The target is a HicB family protein from Alphaproteobacteria, possibly a single domain of it: MNVKHYPIIIERGENDAGEVGFGGFFPDLPGCVSGGDSLEEALLNAEKALVLHIGAMVRDGEDIPAPSRLGEIGHDQEVDEVLRALVRVDVPAKWVTVNVSMAETLLQRIDVTAREIGMTRSGFLMEAARRMVEPI

The starting binder is a nanobody (VHH): QVQLVESGGGLVQAGGSLRLSCAASGITVSNYRMGWYRQAPGKERELVAGIGIAGGLTYYADSVKGRFTISRDNAKNTVYLQMNSLKPEDTAVYYCAAKIYGPGYKEYWGQGTQVTVSS

Modelled complex:
Amino acid sequence: MNVKHYPIIIERGENDAGEVGFGGFFPDLPGCVSGGDSLEEALLNAEKALVLHIGAMVRDGEDIPAPSRLGEIGHDQEVDEVLRALVRVDVPAKWVTVNVSMAETLLQRIDVTAREIGMTRSGFLMEAARRMVEPI
Amino acid sequence: QVQLVESGGGLVQAGGSLRLSCAASGITVSNYRMGWYRQAPGKERELVAGIGIAGGLTYYADSVKGRFTISRDNAKNTVYLQMNSLKPEDTAVYYCAAKIYGPGYKEYWGQGTQVTVSS
């Protein structure tokens, strides 16, 4: 599990209809934004936005910025800031496809064994590799 | 290289209208808090109108509410200030700014465009 906590800033302003609205943004993640008709809605939508944004960055092979500490983020006196908080996200692992060569008889045994224990070939190979590379 | 280029300023009679444009290069305006500021001779620079990073929220100085409208065109990477019902008190140099808070706070300013409102 690769959990990170990113600071969010939520500001209050006027929407296109002249009504009160709320907008959230993550200083470390340009373009990752949320909105809502209430502080609570904007914050809950921000959690969803963060998951989508981080997922897209991982899929695109982008480096994931380290989160700033809340105390490192300045204040803009020109805006109506209503909240600073941390929002949790689980950063997904990137999957890659590789080609491997192996003895035909071993591969047959792998496939039989994987089927018996309810795994795919890839799942079997990943679990076997995990056991080999991880300390006990 | 970040560049903000203002245009649309000029001389106008009281009660008239102007539309200022701020064309940006080197940044994507939707990722920044964009704002229009003005500075009259002998006065401090003040925020006139801003458009937030998230949700398209706007905010205005009390002196311009109902008369000025900030907007953003992401396709043209441009921010506008529609100024209606202009008063002599609106006379100033108007600046476009792009600000973002985070690690390595960034602030970019245009060179300004003069707006003069005659009686």

The site combines target strands rich in glycine, including G13, G21, G23 and G24, with an acidic patch formed by E11, D76 and E78. The binder's CDR2 lies against the strands, while side chains from CDR1, CDR3 and the framework meet the acidic patch and nearby loops. Numbering runs sequentially along each chain, not by an antibody scheme.

Every structure and outcome here is computed, and no binding has been measured. Each trial makes one or two replacements in the baseline, the best design so far.

## Trial 1: L57S and Y101K

The binder's L57, in CDR2, rests on target G13, G21 and F22, and Y101, in CDR3, lies against target H75 and D76. Replacing them with serine and lysine is predicted to be severely damaging. The variant has no reliable pose, so its contacts cannot be read. Both replacements remove a large packing surface, and either could be responsible.

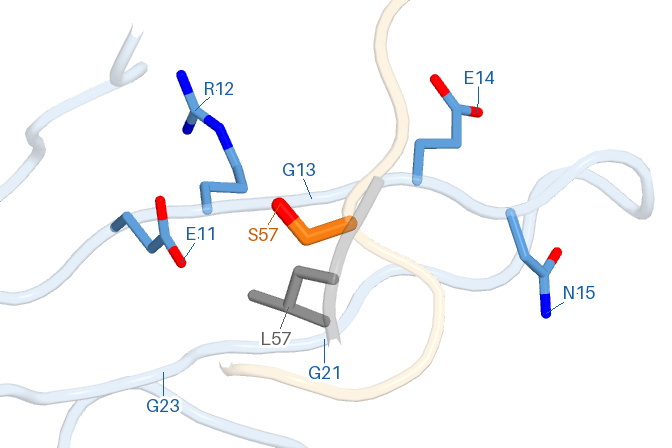
L57S beside target E11 to N15, G21 and G23, with the old side chain gray, the new one orange and the target blue. Here and below, any dashes link polar atoms that lie close in one sampled model; some don't hold up in repeat predictions, and the text doesn't count them.

## Trial 2: L57H and P103R

Histidine takes the place of L57 over target G13, G21 and F22, and arginine replaces CDR3's P103, which touches target S68. Predicted affinity decreases sharply, and the model cannot place the binder with confidence. A polar ring may suit the strands poorly, or the loop may need proline's rigidity.

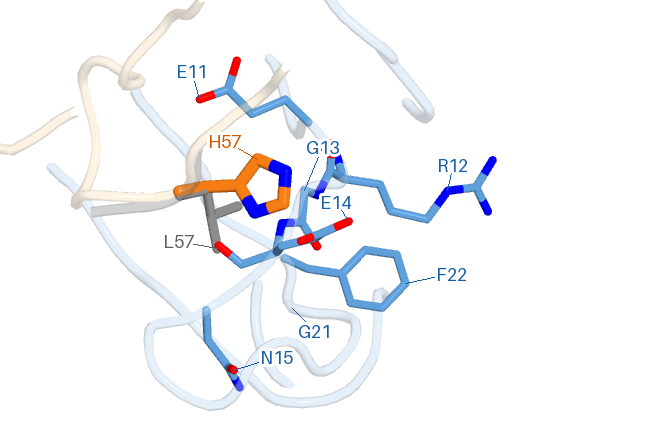
L57H overlaid on the baseline pose, near target E11 to N15, G21 and F22.

## Trial 3: R33K

In CDR1, R33 forms salt bridges with target E11 and D76 and leans on D76 and V79. Changing it to lysine is predicted to impair binding, and no dependable pose emerges. The charge is the same, but lysine is shorter and lacks arginine's broad guanidinium group. In this baseline it may be unable to span E11 and D76.

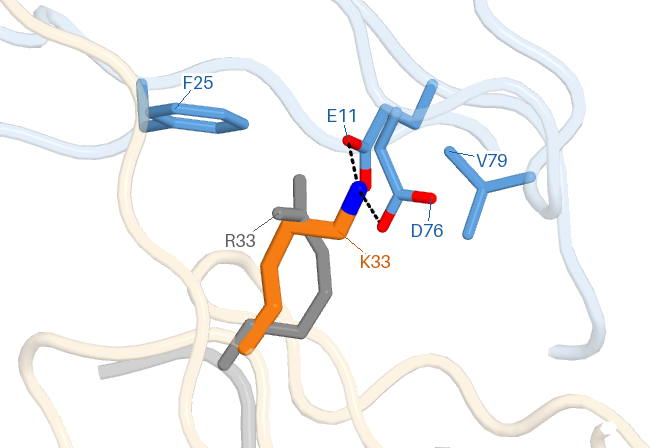
R33K among target E11, F25, D76 and V79.

## Trial 4: A54Y

The small A54 of CDR2 sits against target G23, G24 and V33. Tyrosine here is predicted to be tolerated, with about the same result as alanine. The ring covers G23, V33, S34 and G35 but leaves G24. Elsewhere, binder L57 picks up G23 and binder Y59 loses V79. There is apparently room for a ring, though gains and losses seem to cancel, and the baseline keeps alanine.

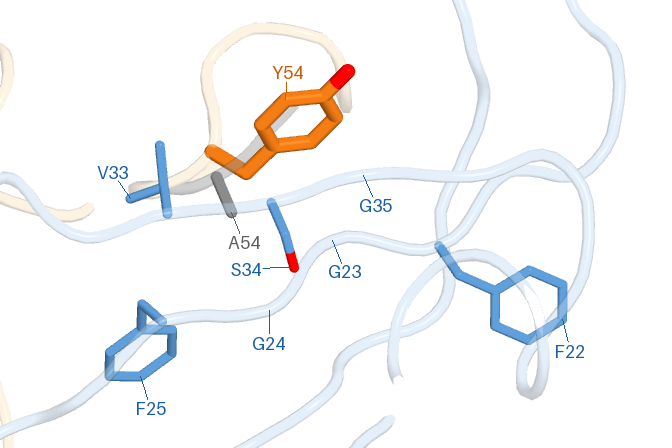
A54Y against target F22 to F25 and V33 to G35.

## Trial 5: L57G

This replacement removes the leucine side chain that covers target G13, G21 and F22. It is expected to reduce affinity greatly, and the binder's placement becomes uncertain. With no second replacement involved, the loss belongs to position 57. Target glycines leave the strand backbone exposed, and leucine probably supplies the nonpolar bulk to cover it. Glycine may also loosen CDR2.

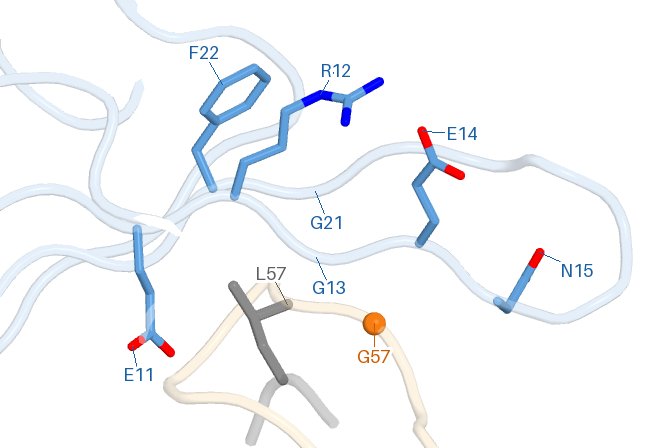
L57G next to target E11 to N15, G21 and F22.

## Trial 6: T58I and Y101F

The binder's T58, in CDR2, makes a backbone-to-backbone hydrogen bond with target E14, while Y101 lies on target H75 and D76. With isoleucine and phenylalanine in their places, the predicted effect is negative. No trustworthy pose shows why. Each replacement removes a hydroxyl, but the T58 bond does not use that group, and the cost cannot be assigned to either position.

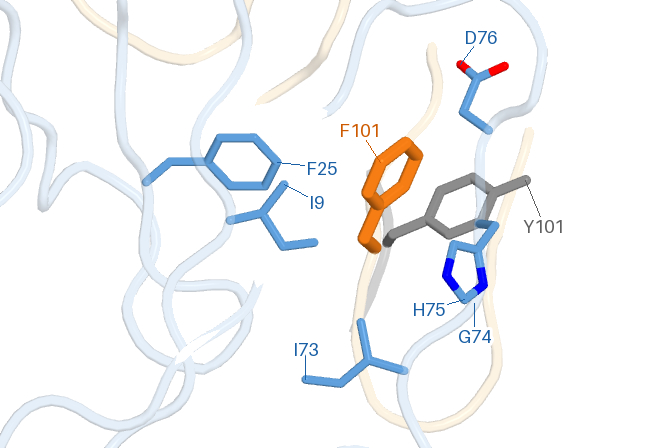
Y101F near target I9, F25 and I73 to D76.

## Trial 7: A54S and K99H

Serine adds a hydroxyl to A54, which touches target G23, G24 and V33. Histidine replaces K99, the CDR3 residue paired with target E78. Together they are predicted to be damaging, and the pose is unresolved. Histidine is short and mostly neutral, so a lost salt bridge is a plausible cause, though the serine could also contribute.

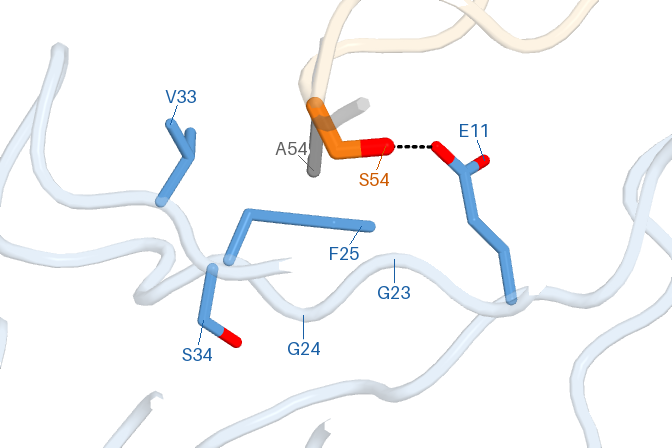
A54S beside target E11, G23 to F25, V33 and S34.

## Trial 8: A54Q

Glutamine now replaces the alanine facing target G23, G24 and V33. Predicted affinity decreases, with no convincing pose to inspect. Size alone is an unlikely explanation, since the larger tyrosine is accommodated. This patch may prefer a methyl group or a flat ring to a flexible, polar side chain.

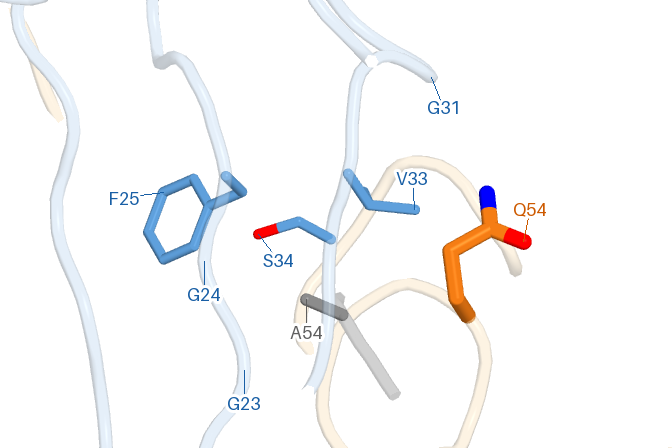
A54Q overlaid on the baseline pose, near target G23 to F25, G31, V33 and S34.

## Trial 9: G55A

The binder's G55, in CDR2, only grazes target S34. Adding a methyl group leaves predicted affinity essentially unchanged. Alanine brushes F22, G23, S34 and G35, and binder Y101 gains contact with target I73. These contacts seem too light to matter, and glycine stays in the baseline.

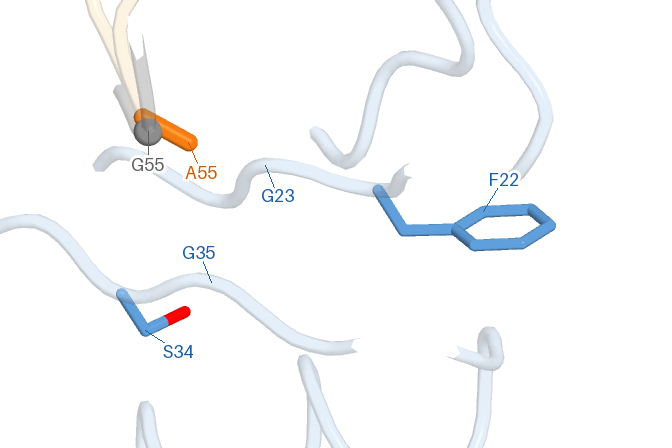
G55A close to target F22, G23, S34 and G35.

## Trial 10: N31Y and Y101R

Tyrosine replaces CDR1's N31, which touches target P30, and arginine replaces Y101 beside target H75 and D76. The pair is predicted to be strongly advantageous, and both replacements enter the baseline.

Y31 covers target P30 and G31. R101 keeps H75 and D76, reaches I9 and G74, and forms salt bridges with E11 and E81, despite lying near the positive target R84. Binder R33, meanwhile, exchanges E11 for E78. Fuller pairing of the acidic patch is a likely source of the gain, although the tyrosine may share the credit.

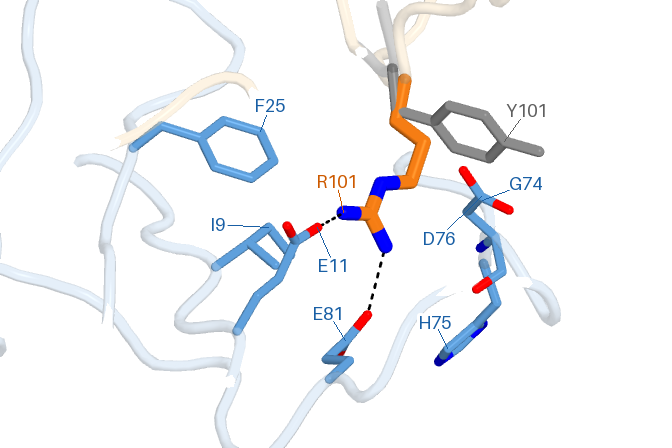
Y101R among target I9, E11, F25, G74 to D76 and E81.

## Trial 11: R33K and G52S

The binder's R33 now pairs with target D76 and E78 and touches V79, while G52 in CDR2 has no consistent target contact. Replacing them with lysine and serine is predicted to improve binding, and both are carried forward.

K33 retains the salt bridges but not the V79 contact, S52 just brushes E11, and binder A54 lets go of G24. These contacts do not explain the gain. The contrast with trial 3 suggests that context matters: with R101 attending to E11, lysine may be sufficient at position 33. The serine's contribution remains unknown.

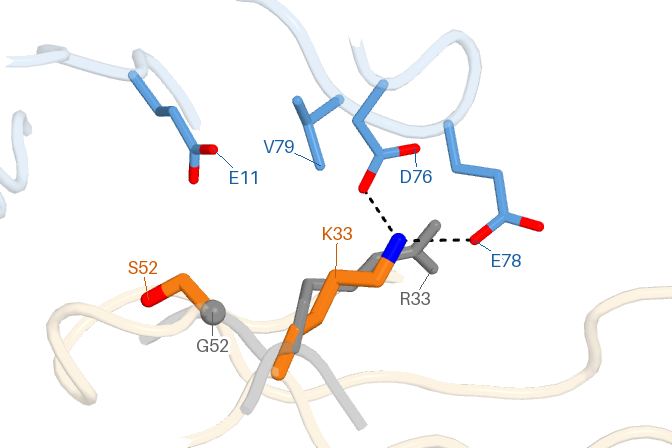
R33K and G52S with target E11, D76, E78 and V79.

## Trial 12: L57S and G102T

In this baseline L57 spreads over target E11, R12, G13, G21 and F22, and CDR3's G102 lightly touches target P27 and E72. Serine and threonine at these positions are expected to reduce affinity substantially.

S57 holds only G13, and T102 skims P27. Binder Y59 loses a hydrogen bond to E11, and framework K65 loses a salt bridge to E14. New contacts from T58 to target D16 and from R101 to target G74 do not compensate. Lost leucine packing is the likeliest cause, in line with trial 5, though threonine may add to it.

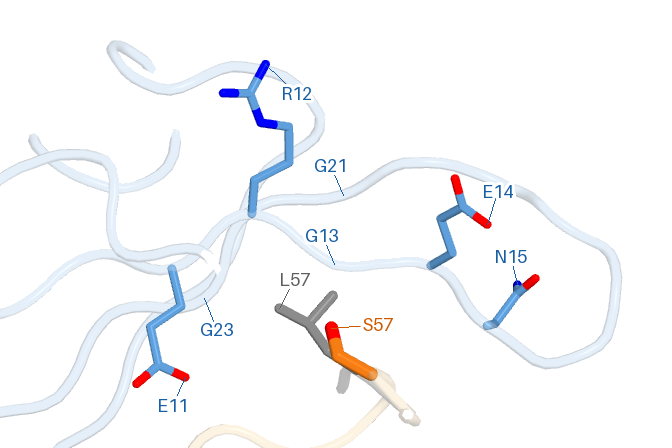
L57S beside target E11 to N15, G21 and G23.

## Trial 13: Y59W

The binder's Y59, in CDR2, hydrogen-bonds to target E11 and rests against V79. The predicted effect of tryptophan is negative. The larger ring keeps V79 but loses the bond to E11, which suggests that tyrosine's hydroxyl is worth more here than extra aromatic surface.

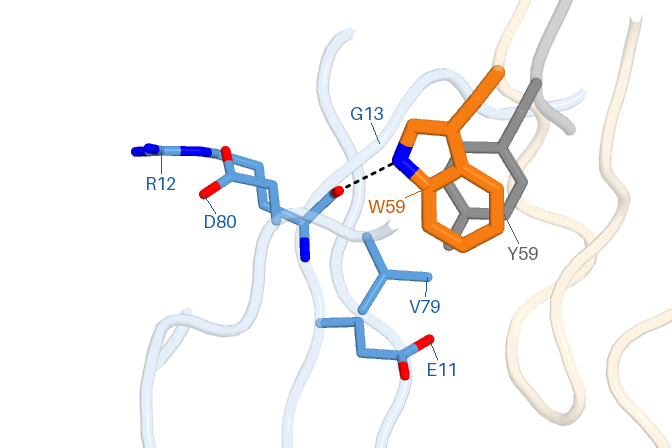
Y59W near target E11 to G13, V79 and D80.

## Trial 14: R101G

Glycine removes the arginine side chain that pairs with target E11 and E81 and lies along H75 and D76, near R84. This is predicted to impair binding severely, and the complex no longer has a well-defined pose. The result points to R101 as an anchor, although charge, packing and loop flexibility all change at once.

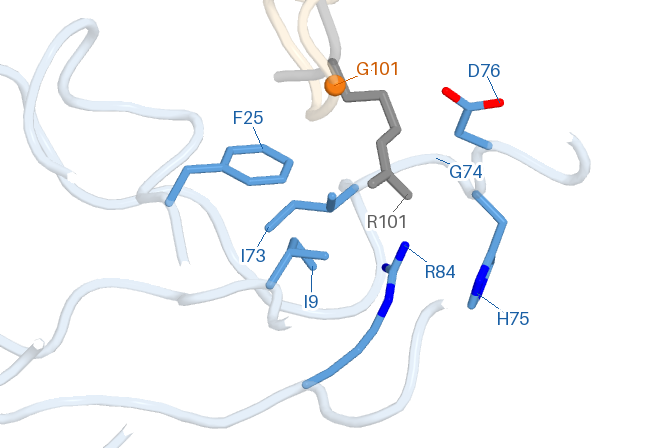
R101G with target I9, F25, I73 to D76 and R84.

## Trial 15: S52D and R101H

Aspartate replaces S52, which lies at the edge of target E11, and histidine replaces R101, the partner of E11 and E81. Predicted affinity decreases steeply, and no pose is credible. Aspartate would bring a negative charge toward E11, while histidine lacks arginine's reach and dependable positive charge. Either change could be costly in such acidic surroundings.

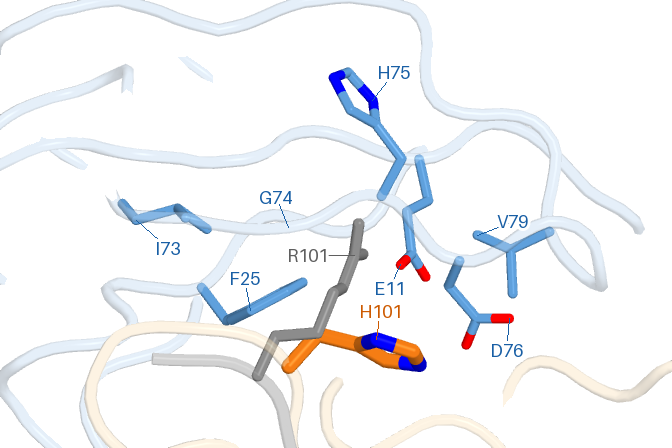
R101H overlaid on the baseline pose, near target E11, F25, I73 to D76 and V79.

## Trial 16: Y31F and R101Q

Phenylalanine replaces Y31 over target P30 and G31, and neutral glutamine replaces R101 at target E11, E81, H75 and D76. The combination is predicted to be damaging.

F31 makes the same contacts as tyrosine. Q101 touches F25 and hydrogen-bonds to the backbone of G74, and binder P103 regains S68, but the salt bridges from position 101 are gone. Their loss is the more likely cause, since the packing at position 31 is preserved.

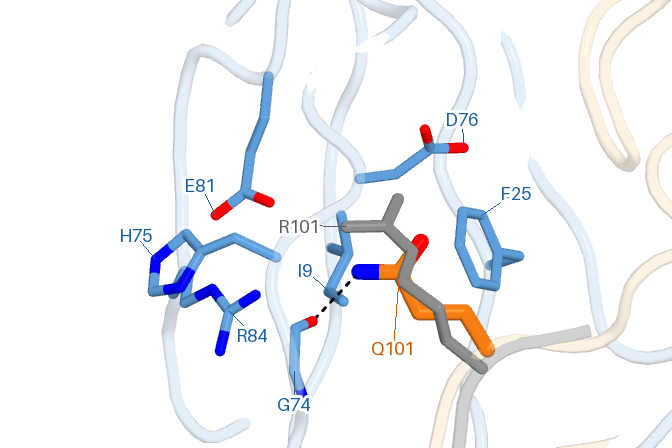
R101Q among target I9, F25, G74 to D76, E81 and R84.

## Trial 17: G56I

The binder's G56, in CDR2, makes only glancing contact with target E14, N15 and D16. Isoleucine here is expected to enhance affinity, and it joins the baseline. Its side chain settles on target G23 and G35, while the neighboring binder L57 gives up F22. As with leucine, a nonpolar side chain probably helps by covering strand surface that the target's glycines leave open.

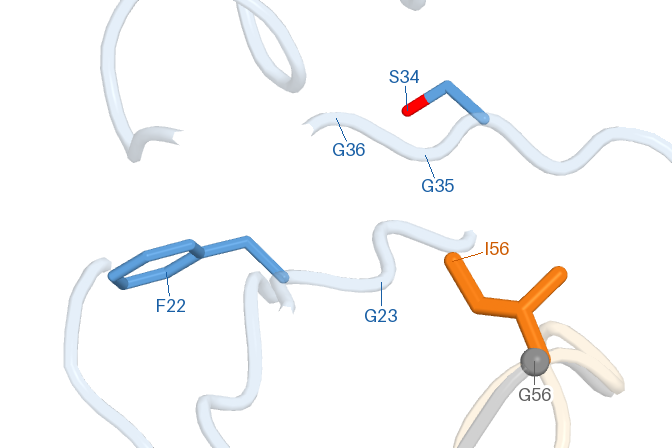
G56I against target F22, G23 and S34 to G36.

## What the predictions favor

The best design overall is that of trial 17, carrying N31Y, R33K, G52S, G56I and Y101R: QVQLVESGGGLVQAGGSLRLSCAASGITVSYYKMGWYRQAPGKERELVAGISIAGILTYYADSVKGRFTISRDNAKNTVYLQMNSLKPEDTAVYYCAAKIRGPGYKEYWGQGTQVTVSS

Its modelled interface is confident, and its predicted binding is far better than that of the starting nanobody.

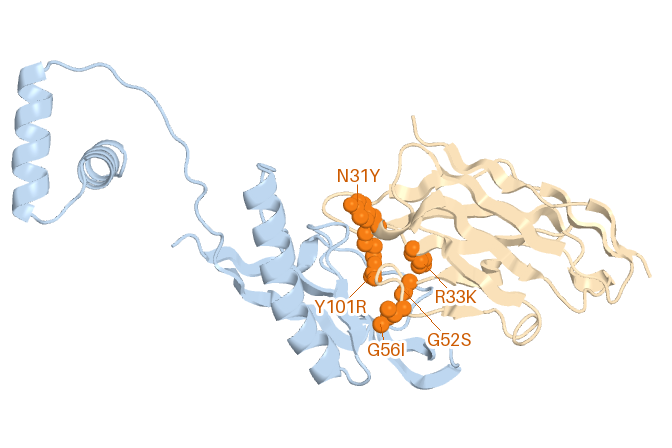
The final complex, with the target pale blue, the binder pale orange and the side chains that differ from the start as orange spheres.

On the target's glycine-rich strands, the predictions favor nonpolar cover from CDR2. Binder L57 lies over E11 to G13 and G21, I56 over G23 and G35, and I53 on F25, while the backbone of T58 bonds to E14. Position 54 accepts alanine or tyrosine. At the nearby target P30 and G31, an aromatic residue at binder position 31 packs well, though its benefit is never isolated.

At the acidic residues, they favor long, positive side chains and well-placed hydrogen-bond donors. Binder R101 pairs with E11 and E81, K33 with D76 and E78, K99 with E78, and K65 with E14. The binder's Y59 bonds to E11, and framework Y37 and L47 rest against E78, although those two are not varied.

The changes to avoid are small or polar residues at 57, glutamine at 54, tryptophan at 59, and short or neutral replacements for R101. An acid at 52 and histidine at 99 are also suspect, but appear only alongside other replacements. Even an exchange of arginine for lysine should be judged in context, because its predicted value can depend on which acidic residues the rest of the binder already engages.